User: My target is an HD/PDEase domain-containing protein from the Parcubacteria group: MASENLAGILVCKRGHRSQRRDGGERYFEHCRRVTLILLETDSPNAPQIISALLHDCVEDCFIPRDIIRDLFGDGVASAVEVLSKKTPCYDKSNGSIAEKKKKSTDEYFGALRASPEWVRTVKLADRLDNLRTMHVWSKERKQKYVVETLQYIIPIADETHAALAILLKNECEKNSNLLSQKKT

My starting design is a 72-residue minibinder: SPLTKFLDKIYRYMKKNGDKESAEKYQELGEEYYEEQVEKFEDTPESIADVLVAFVSFWILDVLGEYFLRKR

In silico complex, binder last:
């Protein structure tokens, strides 16, 4: 089950070489762009790059932490857990992941704020790419995302990475009209 | 881990020696290997590991190739 979900996610989200998702980009282009942002704004090492590439696809998969740790090390395994919006619930009978529960907003951003600077920087780059590419989202989703960015991400960015903080603020400013769209 | 050290070597190699022909060759090989591992995927720990390694290898080669060849 968890293994079939991994293969299905990686195959479906990657697609064939010629396939594109809605909007014309390859699957996993988000993770690729996040990694490019890190290369342009930081001097990432392999653990940071691997964590950026894995965080999105592992979030939807049922991959045990021990597999990630054994392959990529404790740092990557911990980073992927912090970056995931879901917490795994393990089946005590076989050690596999039975389900994943969504973290509360405070739980998620609290763990992120407490994480190492390099982990926080991956999330800042992730947020920046989403802000740049959210055109296909509903108006309500975009509005909530900008509000969440201003409330939770910007304070973390200001303490973590000056260049990314500026870029994030600029993207929020470009979308400030979303905050006042309601007519009356 | 040995895999992380191997990926560090690829990163340093491309940073030092990156040219368009070599980067495209490694990207094609990485993509071919990834497709092979996905095609023969089985529900076993070994197969999960093979797919994860192939996934990481392919996308590292893709992203580093683009970065060092387009941004240099």
């Amino acid at each position: 089950m968890a293994s079939e979900n991994l293969a299905g996610i990686l195959v479906c989200k990657r697609g064939h070489r010629s396939q594109r998702r809605d909007g014309g980009e390859r699957y996993f282009e988000h993770c690729r762009r996040v990694t490019l942002i890190l290369l342009e704004t930081d001097s990432p090492n392999a653990p940071q790059i691997i964590s950026a590439l894995l965080h999105d696809c592992v979030e939807d998969c049922f991959i045990p932490r021990d597999i990630i740790r054994d392959l990529f090390g404790d740092g990557v395994a911990s980073a992927v857990e912090v970056l995931s919006k879901k917490t795994p619930c393990y089946d005590k009978s076989n050690g596999s992941i039975a389900e994943k529960k969504k973290k509360s907003t405070d739980e998620y951003f609290g763990a992120l704020r407490a994480s190492p600077e390099w982990v926080r920087t991956v999330k800042l780059a992730d947020r920046l790419d989403n802000l740049r590419t959210m055109h296909v989202w509903s108006k309500e989703r975009k509005q909530k995302y900008v509000v969440e960015t201003l409330q939770y991400i910007i304070p973390i960015a200001d303490e973590t990475h000056a260049a990314l903080a500026i870029l994030l603020k600029n993207e929020c400013e470009k979308n400030s009209n979303l905050l006042s769209q309601k007519k009356t | 881990s040995p895999l992380t050290k191997f990926l560090d070597k690829i990163y340093r190699y491309m940073k030092k020696n990156g040219d368009k022909e070599s980067a495209e060759k490694y990207q094609e090989l990485g993509e071919e290997y990834y497709e092979e591992q996905v095609e023969k995927f089985e529900d076993t720990p070994e197969s999960i590991a093979d797919v994860l390694v192939a996934f990481v290898s392919f996308w590292i080669l893709d992203v580093l190739g683009e970065y060092f060849l387009r941004k240099r």

How does it sit on the target?

Advisor: The binder's helix 3 lays Leu52, Phe55, Val56, Trp59 and Val63 along a largely hydrophobic surface that includes target Phe28, Leu36, Leu53 and Phe72. Binder Asp62 and Glu66 form salt bridges with target Arg32. The N-terminus and helix 1 meet target Leu71, Phe72 and Ile49, while helix 2 lies near target Arg14. All structures and outcomes here are computed predictions, not experimental measurements.

User: Does F58L/L64N weaken or strengthen the binder's grip?

Advisor: It weakens the predicted grip. Binder Leu64 rests against target Leu39, while Phe58 has no steady partner. Asparagine is a polar replacement at a greasy contact, but the new design cannot be placed reliably, so neither swap's role is clear.

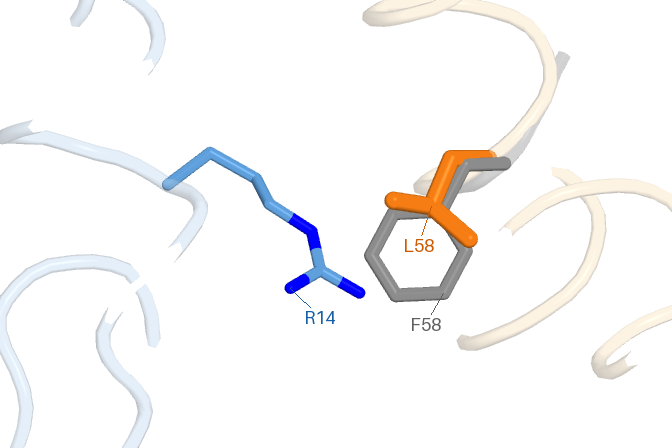
F58L is shown near target Arg14, with the old side chain gray, the new one orange and target residues blue. Only one of the repeated predictions is pictured each time, with dashes for its possible hydrogen bonds; a bond that most other predictions lack is treated as absent in the text.

User: Should I expect F58L alone to leave binding intact or change it?

Advisor: Expect a change for the worse. The pose is again uncertain. Since Phe58 has no lasting target contact, its ring may instead support the binder's own fold. The starting design remains the baseline.

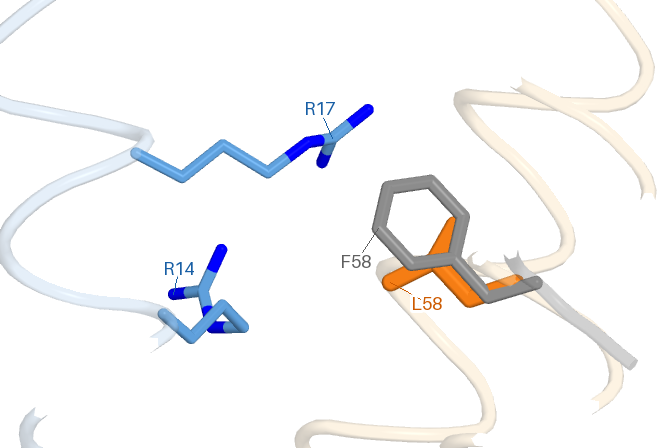
F58L is shown with target Arg14 and Arg17.

User: Is Y11L predicted to improve, impair or maintain binding?

Advisor: It is predicted to improve binding, and becomes the baseline. On helix 1, Tyr11 touches target Leu39 and Ile49, whereas leucine keeps only Ile49. A smaller, wholly nonpolar side chain may settle more easily against this aliphatic patch.

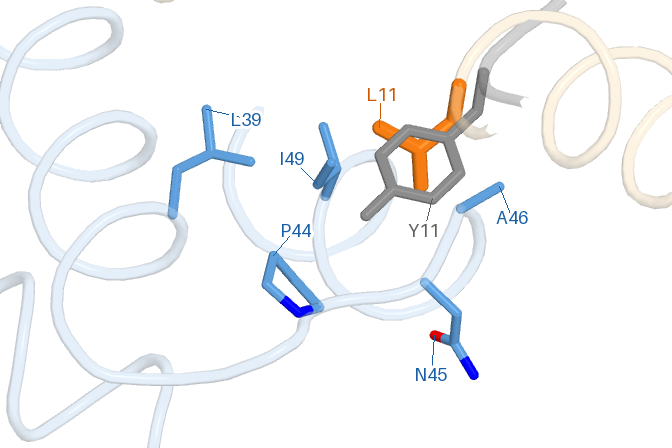
Y11L is shown with target Leu39, Asn45 and Ile49.

User: Which way does Y34D/W59F shift affinity?

Advisor: Downward, by prediction. In the baseline, binder Tyr34 grazes target Val11 and Arg14, and Trp59 leans on target Phe28 and Leu53. No dependable pose emerges afterward. Aspartate might unsettle helix 2, but this design cannot separate the swaps.

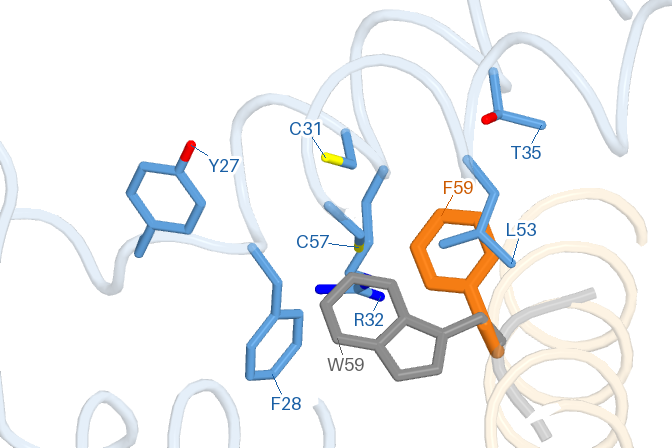
W59F is shown with target Phe28, Arg32 and Leu53.

User: After V51F/W59F, does binding go down?

Advisor: No, predicted binding goes up, and both helix 3 swaps enter the baseline. Val51 has no steady contact, but Phe51 reaches target Ala7 and Leu10. Phe59 keeps target Leu53 and trades Phe28 for Cys31, Arg32, Thr35 and Ile49. The new ring at 51 may fill a gap while the smaller ring at 59 seats more snugly, though neither earns the credit alone.

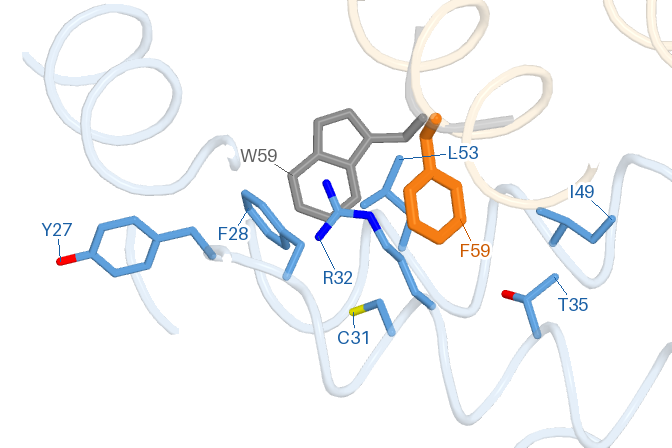
W59F is shown with target Cys31, Thr35, Ile49 and Leu53.

User: Does G65R loosen or tighten the grip?

Advisor: It tightens the modelled grip and is carried forward. Neither residue holds a steady target contact, so the contacts don't explain it. Arginine favors helices much more than glycine does and may stabilize helix 3.

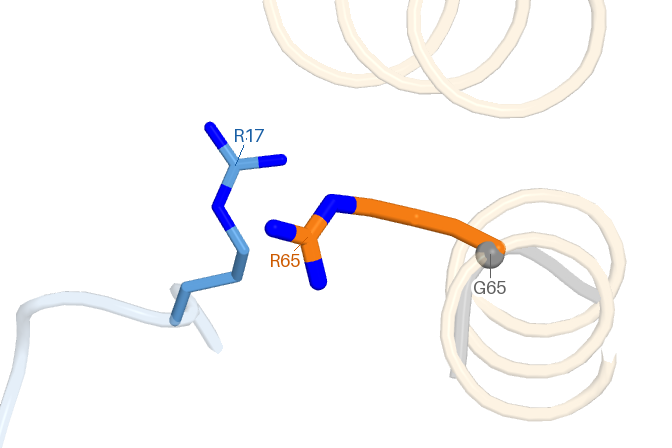
G65R is shown with target Arg17.

User: Will T4P/Y34H leave binding intact?

Advisor: No, predicted binding becomes far worse. Binder Thr4 touches target Pro47 and hydrogen-bonds to the backbone of Phe72. Proline still touches Phe72 but loses both that bond and Pro47. His34 also drops tyrosine's faint contacts with target Leu10 and Arg14. Either swap could contribute.

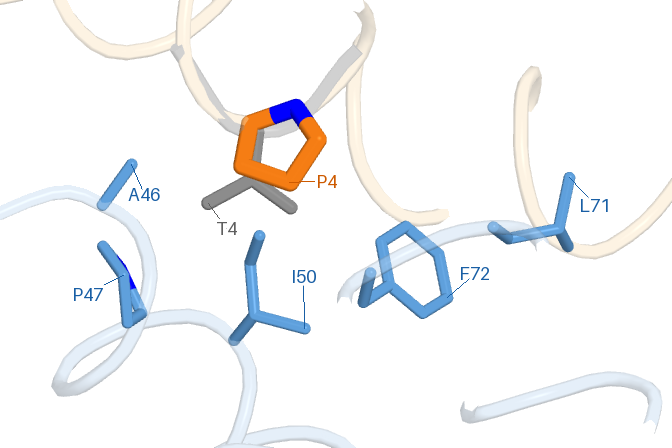
T4P is shown with target Pro47, Leu71 and Phe72.

User: What is your estimate for E24I/D43M: better, worse or maintained?

Advisor: Binding is expected to be maintained, so the baseline stays. Position 24 on helix 2 has no steady partner either way. In the binder's loop, Asp43 touches target Ser3, while methionine reaches Leu6 and Leu10. The added hydrophobic contact brings no evident net gain.

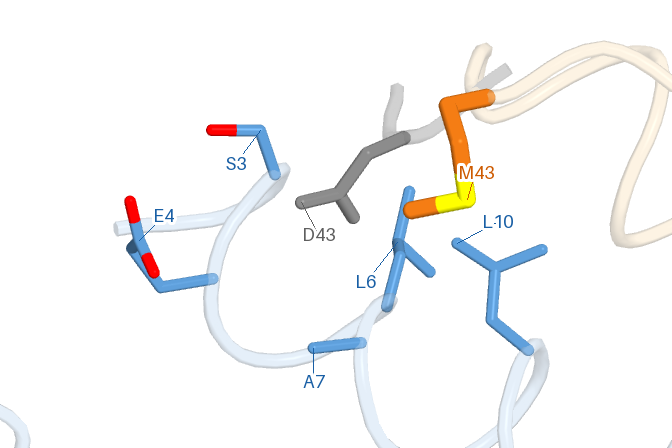
D43M is shown with target Ser3, Leu6 and Leu10.

User: In which direction does R65V/R70L move affinity?

Advisor: Predicted affinity drops. Binder Arg70 lies against target Leu36 and forms a salt bridge with Glu40, whereas leucine merely brushes Leu36. Position 65 still has no steady contact, but valine suits helices less well than arginine. The lost charge pair, a less stable helix or both may be responsible.

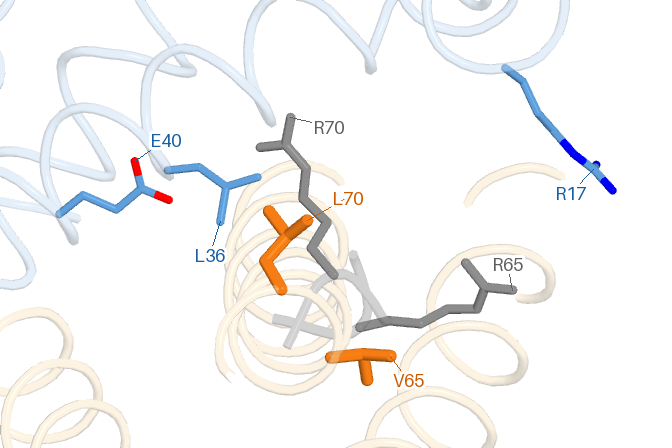
R65V/R70L is shown with target Arg17, Leu36 and Glu40.

User: Does binding fall with M14I/F55L?

Advisor: No, computed binding rises, making this the baseline. Position 14 on helix 1 has no steady target contact before or after. Leu55 keeps phenylalanine's contacts with target Phe28 and Leu53 but sheds Leu10 and Cys57, and binder Asp43 picks up target Met1. Leucine may fit with less crowding, or Ile14 may help the fold.

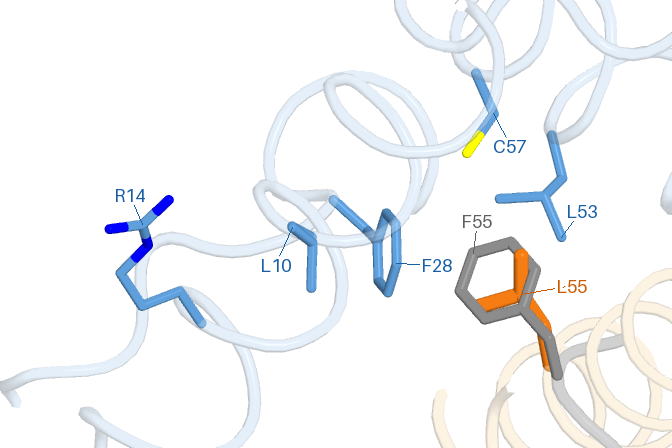
F55L is shown with target Leu10, Phe28, Leu53 and Cys57.

User: Does T4P by itself weaken or strengthen the grip?

Advisor: It greatly weakens the predicted grip. Proline touches target Ile50 and Phe72 but cannot donate threonine's hydrogen bond to the Phe72 backbone. Binder Ser1 and Leu3 also let go of target Leu71, which suggests that Thr4 positions the whole N-terminus.

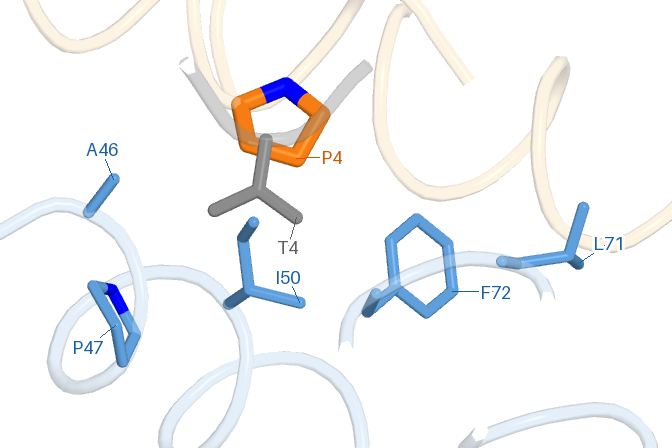
T4P is shown with target Ile50, Leu71 and Phe72.

User: Should I expect D62N/E66D to change binding?

Advisor: Yes, the expected change is for the worse. Binder Asp62's salt bridge with target Arg32 becomes a hydrogen bond from neutral asparagine. At 66, glutamate rests against target Arg32 and Leu36, while aspartate keeps Leu36 and forms its own bridge to Arg32. Relocating the charge pair apparently fails to compensate.

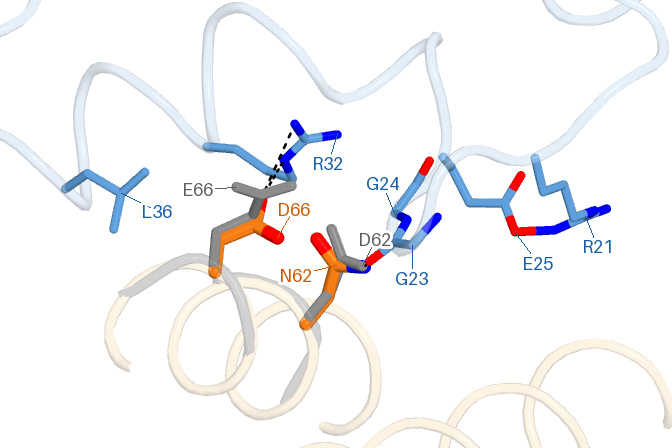
D62N/E66D is shown with target Arg32 and Leu36.

User: Is Q27E expected to improve, impair or maintain binding?

Advisor: It is predicted to impair binding severely. Neither residue at this helix 2 position holds a target contact, yet the pose shifts. Binder Leu7 settles onto target Ala46, Ile49 and Ile50, while binder Ser1, Leu3 and Thr4 lose contacts. Why the added charge does this is not apparent from the contacts.

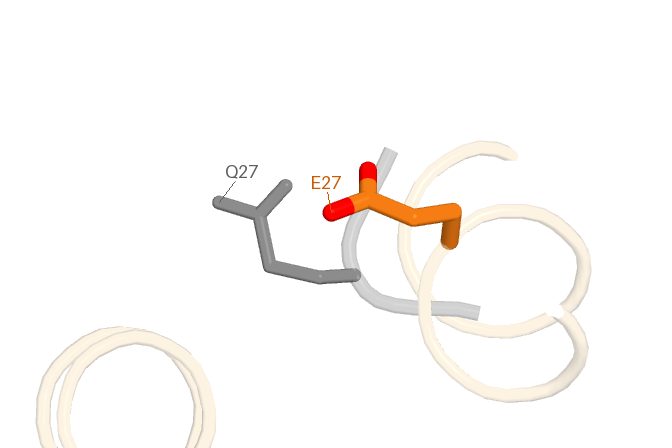
Q27E is shown with the old binder laid onto the new pose and no target residue close enough to draw.

User: Where does Y34R/E39D send affinity?

Advisor: Sharply downward, in the prediction. Binder Tyr34 only skims target Lys13, and arginine has no steady partner, nor does either residue at 39. Elsewhere, binder Leu3 loses target Leu71, and Asp43 loses target Met1. The local contacts explain little, so an indirect effect through helix 2 is possible.

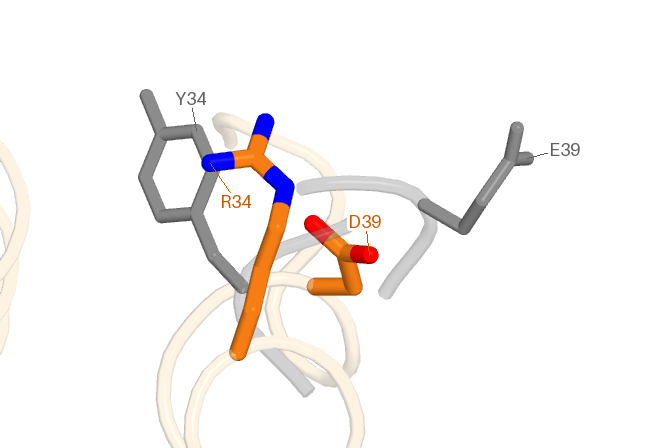
Y34R/E39D is shown with the old binder laid onto the new pose and no target residue near enough to draw.

User: After L11Y/R70M, does binding go down?

Advisor: No, predicted binding stays about level, and the baseline holds. Tyr11 keeps leucine's contact with target Ile49 but loses Asn45, while Met70 touches target Leu36 as arginine does. Given leucine's earlier advantage at 11, either Met70 offsets the reversal or that advantage depends on the surrounding sequence.

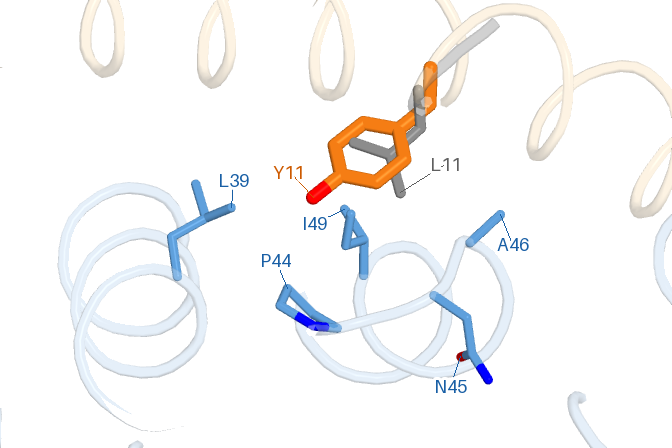
L11Y is shown with target Leu39, Asn45 and Ile49.

User: Is the grip weaker or stronger with F51I/F59E?

Advisor: Far weaker, as modelled. Ile51 loses phenylalanine's contact with target Ile9. Glu59 keeps target Phe28 and Leu53 and gains a salt bridge with Arg14, but leaves Cys31, Arg32, Thr35 and Ile49. A charge probably suits this mostly nonpolar pocket poorly, though the swap at 51 may share the blame.

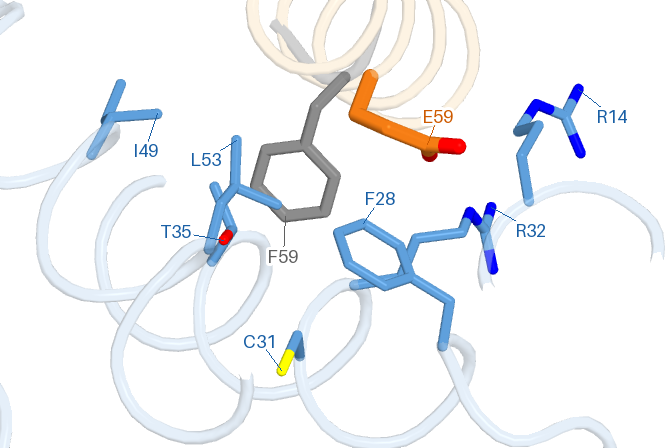
F59E is shown with target Arg14, Phe28, Ile49 and Leu53.

User: Does L7K leave binding intact or change it?

Advisor: It changes predicted binding greatly for the worse. On helix 1, Leu7 lightly touches target Ala46, Ile50 and Phe72. Lysine contacts only Ala46, and binder Leu11 and Lys15 lose target Asn45 and Leu39, respectively. These greasy surroundings probably accommodate a charge badly.

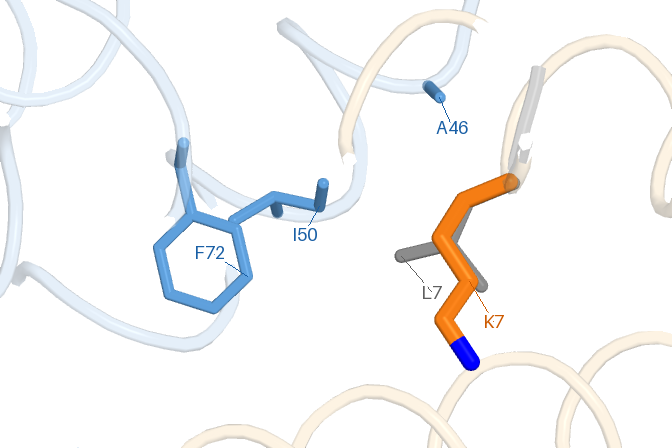
L7K is shown with target Ala46, Ile50 and Phe72.

User: Which design is best overall?

Advisor: The one carrying Y11L/M14I/V51F/F55L/W59F/G65R, which has a confidently modelled interface and is predicted to bind far better than the start: SPLTKFLDKILRYIKKNGDKESAEKYQELGEEYYEEQVEKFEDTPESIADFLVALVSFFILDVLREYFLRKR

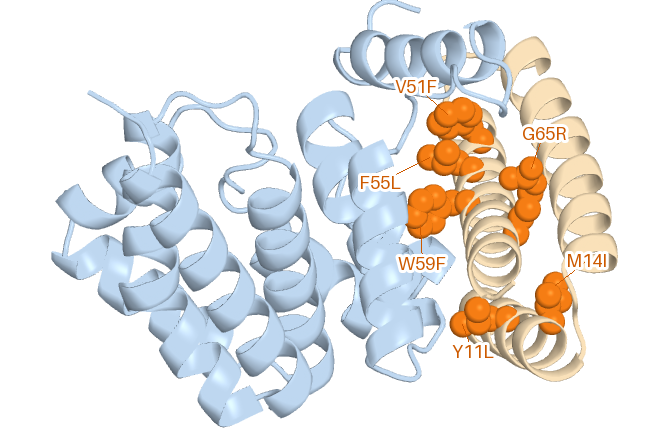
The final complex is shown with the target pale blue, the binder pale orange and side chains that differ from the start as orange spheres.

User: What does this target want from a binder?

Advisor: The predictions favor a hydrophobic face on helix 3 with well-matched side chain sizes. Binder Phe59 sits among target Phe28, Cys31, Thr35, Ile49 and Leu53, with binder Leu55 alongside and Phe51 against target Ile9, although each arrives in a paired swap. Binder Leu52, Val56 and Val63 extend that face, and Asp62 pairs with target Arg32.

On helix 1, they favor Thr4 for its hydrogen bond to the target's Phe72 backbone, and leucine at 7 and, less firmly, 11. Binder Gln27, Phe58 and Arg65 also matter despite lacking steady target contacts.

They disfavor proline at 4, lysine at 7, glutamate at 27 and leucine at 58. Paired swaps also counsel against putting a charge at 59, neutralizing Asp62 or replacing Tyr34.